The target is dynein light chain from Nosema: MSDAQSVKEDKKESKEEPKNDEPVIEFDKSKKFPEEIKEEVRKALLPMLSKPSPTTISKNLVSMLNKKFGNGWNVVTGGHFSGSFTYIEGFYTECKVKDLVISIFKIYIPQK

The starting nanobody, numbered sequentially rather than by an antibody scheme: EVQLVESGGGLVQAGGSLRLSCVASGIINDLEEMAWYRQPPGNERDWVATIIDRIKAYADSVKGRFTVSRDNAKNTLYLQMNSLEPEDTATYYCWDHQRRIWGQGTLVTVSS

All structures and binding effects described here were predicted by computation, not measured in the laboratory.

## Variant 1

I55Y/H97F changed two binder loops. In CDR2, I55 lay against target P34, I37, F69 and F91; in CDR3, H97 touched target I88 and Y108, with a backbone hydrogen bond to the latter. In short, binding was likely worse. No reliable pose emerged, though tyrosine may have been too bulky for that hydrophobic patch.

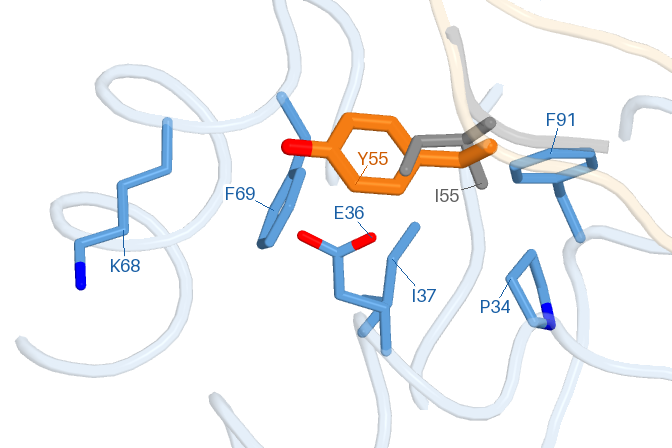
I55Y near target P34, I37, F69 and F91, with the old side chain gray, the new one orange and target residues blue. Throughout, dashed lines are the polar contacts of just the one model drawn; the text counts only contacts that most of the models share.

## Variant 2

I52V/R100Y altered CDR2's I52, which contacted target I88, F91 and K106, and CDR3's R100, which leaned on target Y108. Predicted affinity trailed the incumbent's. The placement was uncertain, but valine would offer less hydrophobic surface.

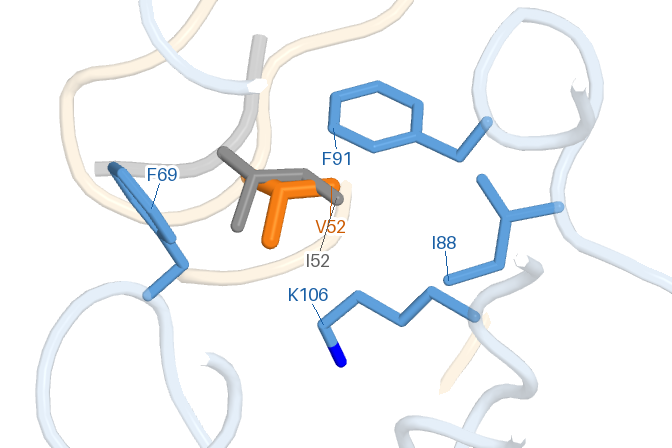
I52V beside target I88, F91 and K106.

## Variant 3

R99H/R100Y replaced two CDR3 arginines: R99 grazed target Y108, and R100 rested against it. The target was expected to be bound less well than by the incumbent. With no dependable pose, the cause stayed open, although R100Y had now featured in two setbacks.

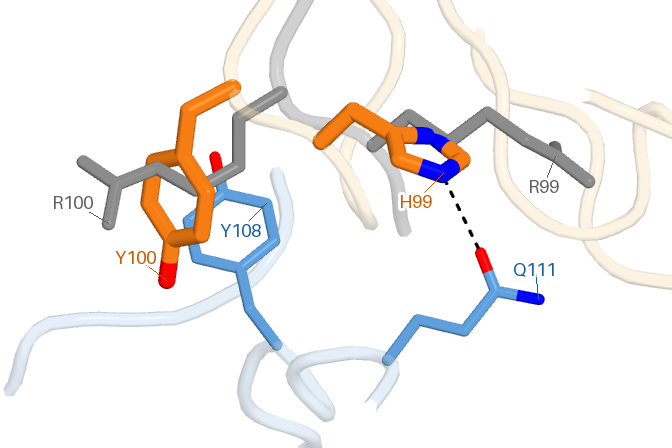
R99H and R100Y near target Y108 and Q111.

## Variant 4

In T50S/R100K, the original CDR2 threonine hydrogen-bonded to the backbone of target E89 and touched F91, while R100 met target Y108. The pair seemed to hurt predicted binding. The geometry was unresolved; serine keeps the hydroxyl but lacks a methyl group that may help seat it.

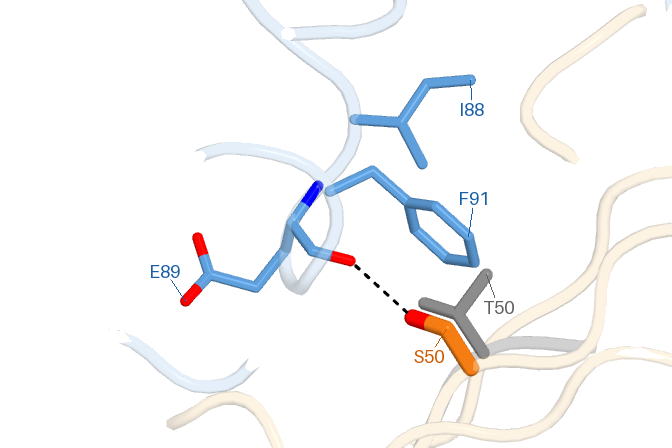
T50S beside target I88, E89 and F91.

## Variant 5

T50M/K56R combined another edit at T50, the partner of target E89 and F91, with one at CDR2's K56, which just brushed target P34. Modelled binding suffered. The complex could not be placed reliably, but methionine has no hydroxyl to reproduce the threonine's hydrogen bond.

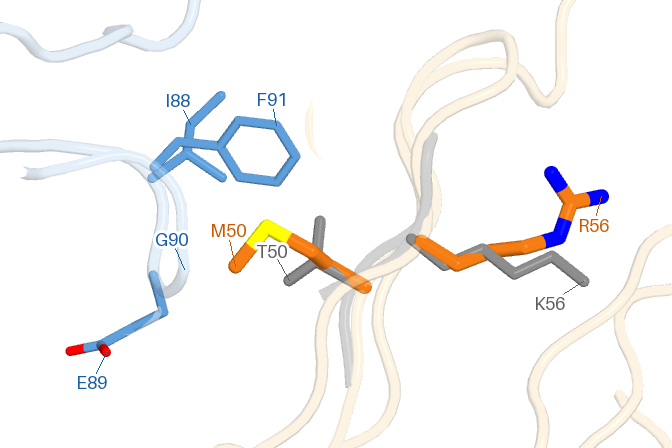
T50M/K56R laid onto the earlier design's pose, with target I88, E89, G90 and F91.

## Variant 6

E32D/I55L shortened a CDR1 glutamate that had no persistent contact and reshaped the residue facing target P34, I37, F69 and F91. Relative to the incumbent, this strengthened the predicted association, and both edits were carried forward.

Binder D32 touched and hydrogen-bonded to target Y108, while L55 kept I37, F69 and F91 but left P34. Binder E33 lost its salt bridge to target K106, and H97 its contact with target I88. The new bond or a better leucine fit could have outweighed those losses.

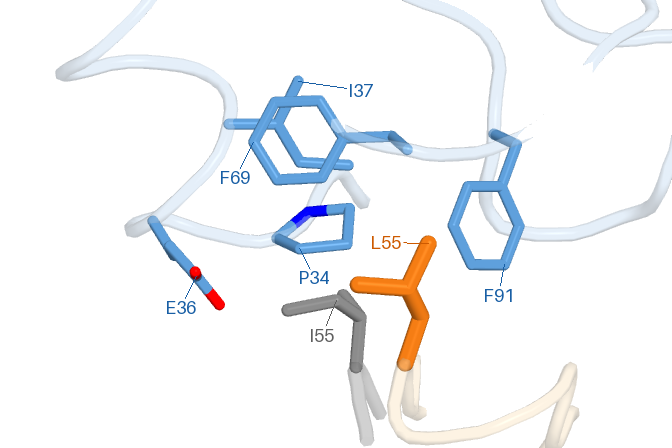
I55L among target P34, I37, F69 and F91.

## Variant 7

N29F/A57S changed CDR1's N29, which had no lasting contact, and CDR2's A57, which sat against target G90 and F91. The upshot was probably poorer binding. No trustworthy pose was available to show which edit was responsible.

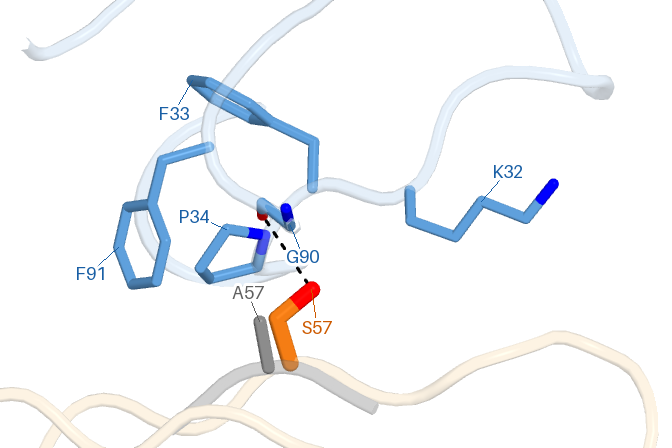
A57S near target P34, G90 and F91.

## Variant 8

R54S/A57Y replaced CDR2's R54, salt-bridged to target E36, and the alanine against target G90 and F91. Computed affinity fell far below the incumbent's. The pose was uncertain, but serine cannot form that salt bridge, and tyrosine probably crowded the target backbone.

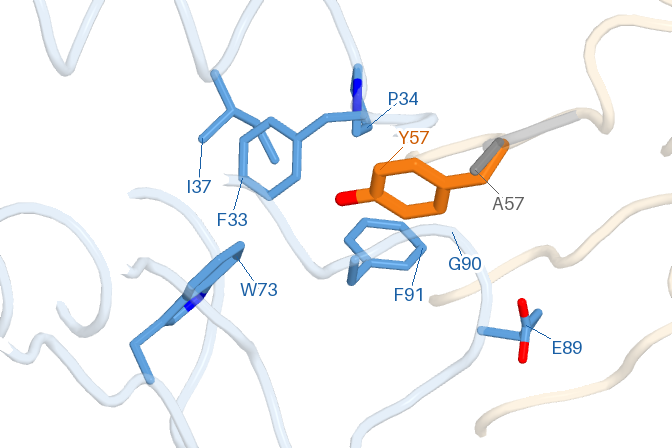
A57Y laid onto the earlier design's pose, with target F33, P34, G90 and F91.

## Variant 9

D32F/T50R edited two hydrogen-bonding binder residues: D32 engaged target Y108, and T50 the backbone of target E89, alongside F91. The target was predicted to be bound far less well. No convincing complex emerged. Both replacements are much larger, and arginine seemed a poor match for the threonine's close approach to the backbone.

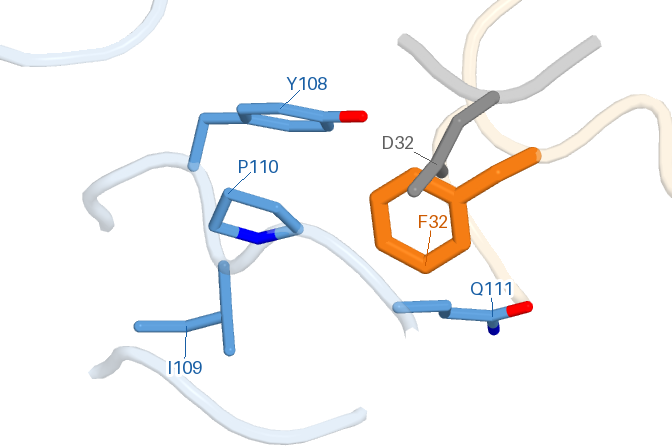
D32F near target Y108, P110 and Q111.

## Variant 10

I52L/K56R changed the isoleucine against target I88, F91 and K106 and the lysine skimming target P34. Together they appeared to harm modelled binding. Binder L52 retained F91 and K106 but lost I88, while R56 still only skimmed P34. Leucine's different branching may have fitted this surface less well.

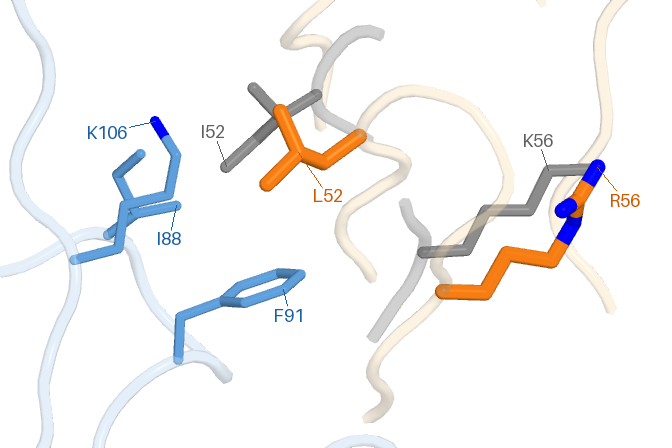
I52L/K56R with target I88, F91 and K106.

## Variant 11

A57G/H97G removed the binder side chains contacting target G90 and F91 and target Y108, respectively. Predicted binding suffered badly. No pose was credible; two glycines would both strip away contact surface and loosen the loops.

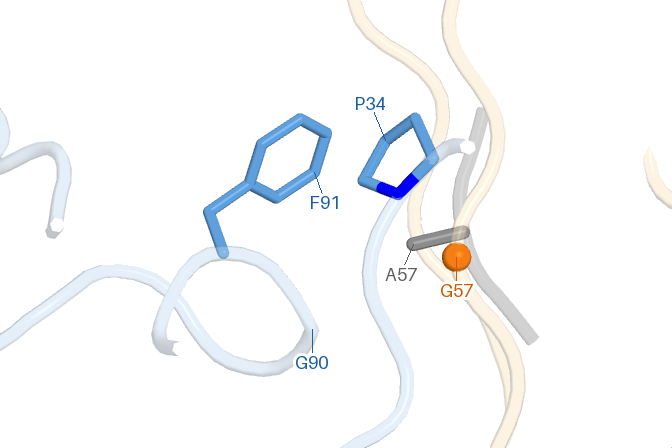
A57G beside target P34, G90 and F91.

## Variant 12

Y58M/Q98V altered CDR2's Y58, in marginal contact with target K32, and CDR3's Q98, which lay against target Y108. The computed association weakened relative to the incumbent. The placement was doubtful, though valine would lack glutamine's reach and polar tip.

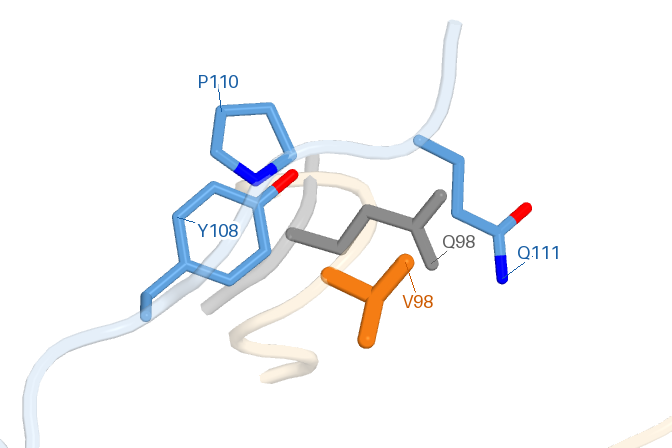
Q98V near target Y108, P110 and Q111.

## Variant 13

N29E/L55V put a charge on a binder residue with no stable contact and shortened the leucine against target I37, F69 and F91. Briefly, binding was likely worse. The pose remained unsettled, but valine may have underfilled the hydrophobic patch.

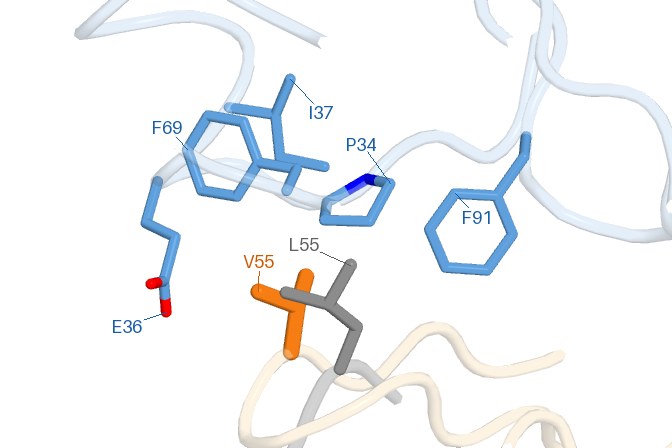
L55V among target I37, F69 and F91.

## Variant 14

D30Y/H97L replaced CDR1's D30, which grazed target K112, and the histidine against target Y108. Predicted affinity roughly equalled that of the incumbent, which stayed in place. Binder Y30 found no regular partner, L97 touched target I88 as well as Y108, and binder E33 lost contact with Y108. The gains and losses may have cancelled.

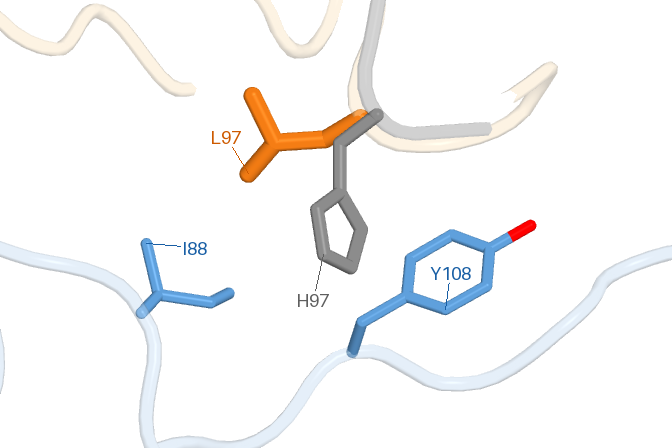
H97L with target I88 and Y108, the old binder laid onto the new pose.

## Variant 15

E33G/A57S changed a CDR1 glutamate lying against target I88 and Y108 and the alanine against target G90 and F91. The target was expected to be bound far better, and this became the incumbent.

Binder G33 only brushed Y108. S57 kept its neighbours, added target P34 and hydrogen-bonded to the G90 backbone. Binder I52 shifted from target I88 to Y108, H97 regained I88, and D30 formed a salt bridge with target K112. Removing a carboxylate from nonpolar surroundings plausibly helped, as may the serine's bond. Since A57S had fared worse alongside N29F, serine could not take the credit alone.

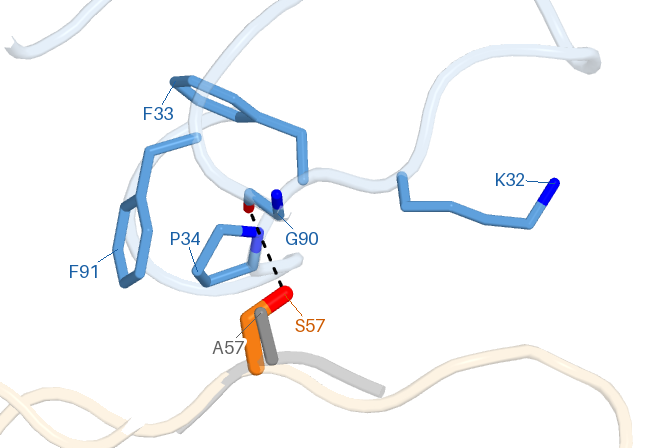
A57S beside target P34, G90 and F91.

## Variant 16

I52V/L55Y edited the isoleucine now touching target F91, K106 and Y108 and the leucine against target I37, F69 and F91. The combination seemed detrimental to predicted binding.

Binder V52 touched only target I88 and F91, while Y55 added P34 and E36. Binder S57 and Q98 gained hydrogen bonds to the target's F33 backbone and Y108, respectively. However, S57 left F91, and binder D30 and D32 lost their salt bridge and Y108 hydrogen bond. The larger ring may have displaced the binder.

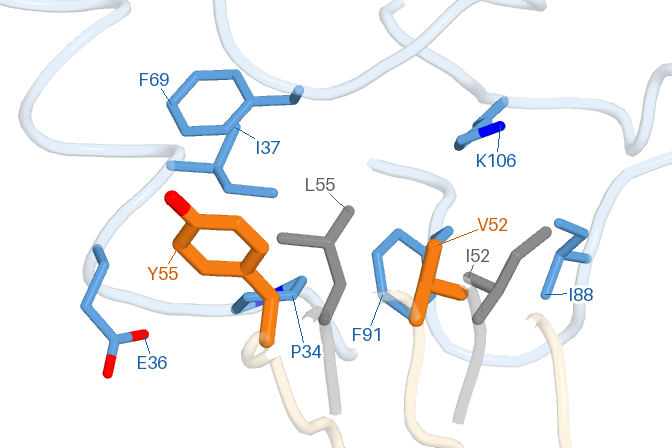
I52V/L55Y with target I37, F69, I88, F91 and K106.

## Variant 17

D30N/D32N neutralized two CDR1 aspartates. D30 was salt-bridged to target K112; D32 touched target Y108 and Q111, hydrogen-bonding to the former and to the latter's backbone. Modelled binding improved, and both edits were kept.

Binder N30 had no consistent contact and N32 only slight ones, but Q98 now hydrogen-bonded to Y108 and the Q111 backbone. CDR3 apparently took over these partners, perhaps avoiding the cost of stripping water from a carboxylate. The contacts alone did not clearly explain the gain.

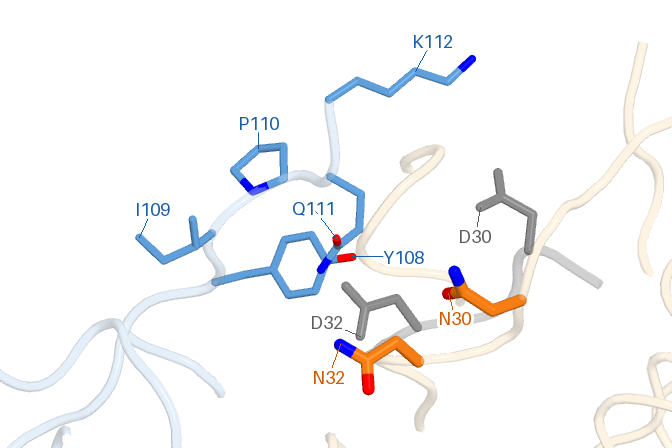
D30N/D32N near target Y108, Q111 and K112.

## Variant 18

N32H/R54E changed the asparagine grazing target Y108 and Q111 and the arginine now hydrogen-bonded to the target's K68 backbone. This left the predicted association about the same, and the incumbent stood.

Binder H32 lay against Y108 and Q111 and hydrogen-bonded to Y108, while Q98 settled against Q111. E54 found no stable partner, and binder D53 lost its salt bridge to target K106. Gains in CDR1 may have offset losses in CDR2.

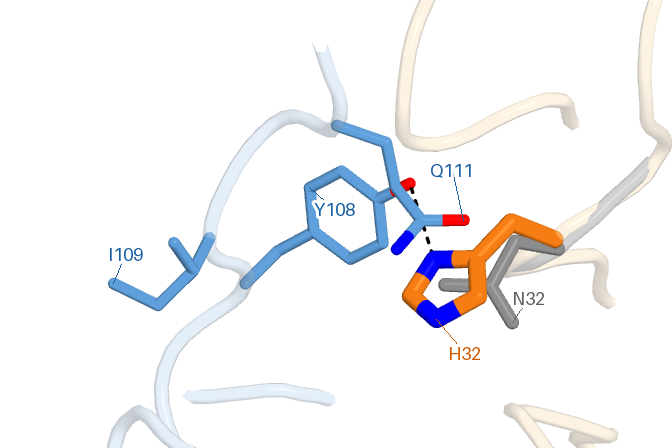
N32H beside target Y108 and Q111.

## Variant 19

L55Y/Q98Y replaced the leucine against target I37, F69, F91 and K106 and the glutamine bonded to target Y108 and the Q111 backbone. The verdict was that binding was likely much worse.

Binder Y55 gained target P34 and E36 but lost F91 and K106. Y98 touched Y108 and P110 without either hydrogen bond. Binder S57 moved from target F91 to F33, I52 left Y108, and D53 lost its salt bridge. The two rings probably pushed CDR2 out of register and sacrificed CDR3's polar anchoring.

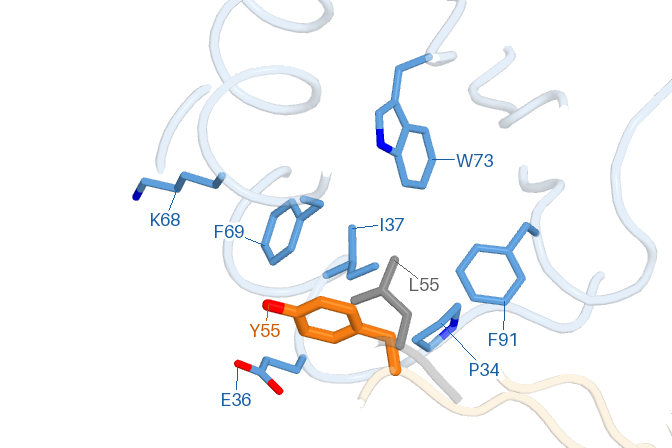
L55Y among target P34, E36, I37, F69 and F91.

## What the predictions favor

The best design was variant 17, carrying D30N/E32N/E33G/I55L/A57S. It had a confidently modelled interface and was predicted to bind far better than the starting nanobody.

Its sequence: EVQLVESGGGLVQAGGSLRLSCVASGIINNLNGMAWYRQPPGNERDWVATIIDRLKSYADSVKGRFTVSRDNAKNTLYLQMNSLEPEDTATYYCWDHQRRIWGQGTLVTVSS

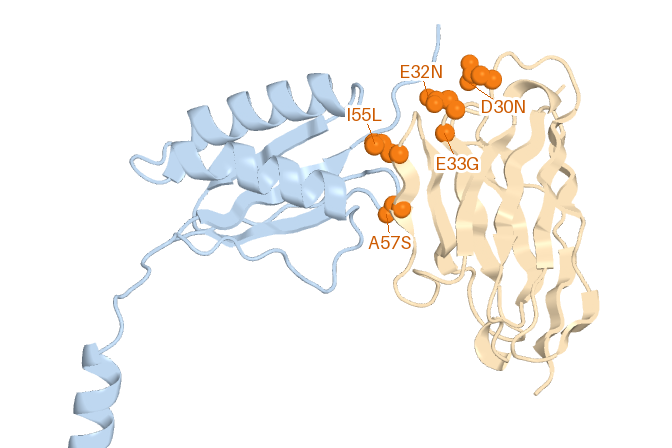
The whole final complex, with the target pale blue, the binder pale orange and side chains differing from the start as orange spheres.

CDR2 carried most of the interface, centred on target F91. The predictions favored medium-sized aliphatic side chains there: binder L55 against target I37, F69 and F91, and I52 against F91, K106 and Y108. Small hydroxyl-bearing residues, binder T50 and S57, suited the target backbone at E89 and G90, with framework W47 alongside. Binder D53 paired with target K106, and R54 bonded to the K68 backbone.

Around target Y108, the models favored contact from binder H97, with leucine apparently tolerated, and hydrogen bonds from Q98. CDR1 did best with neutral residues at 30 and 32 and glycine at 33.

The predictions argued against tyrosine or valine at binder position 55, bulk or glycine at 57, and replacing T50, I52 or Q98. Because every variant carried two edits, these preferences remain inferences about individual positions.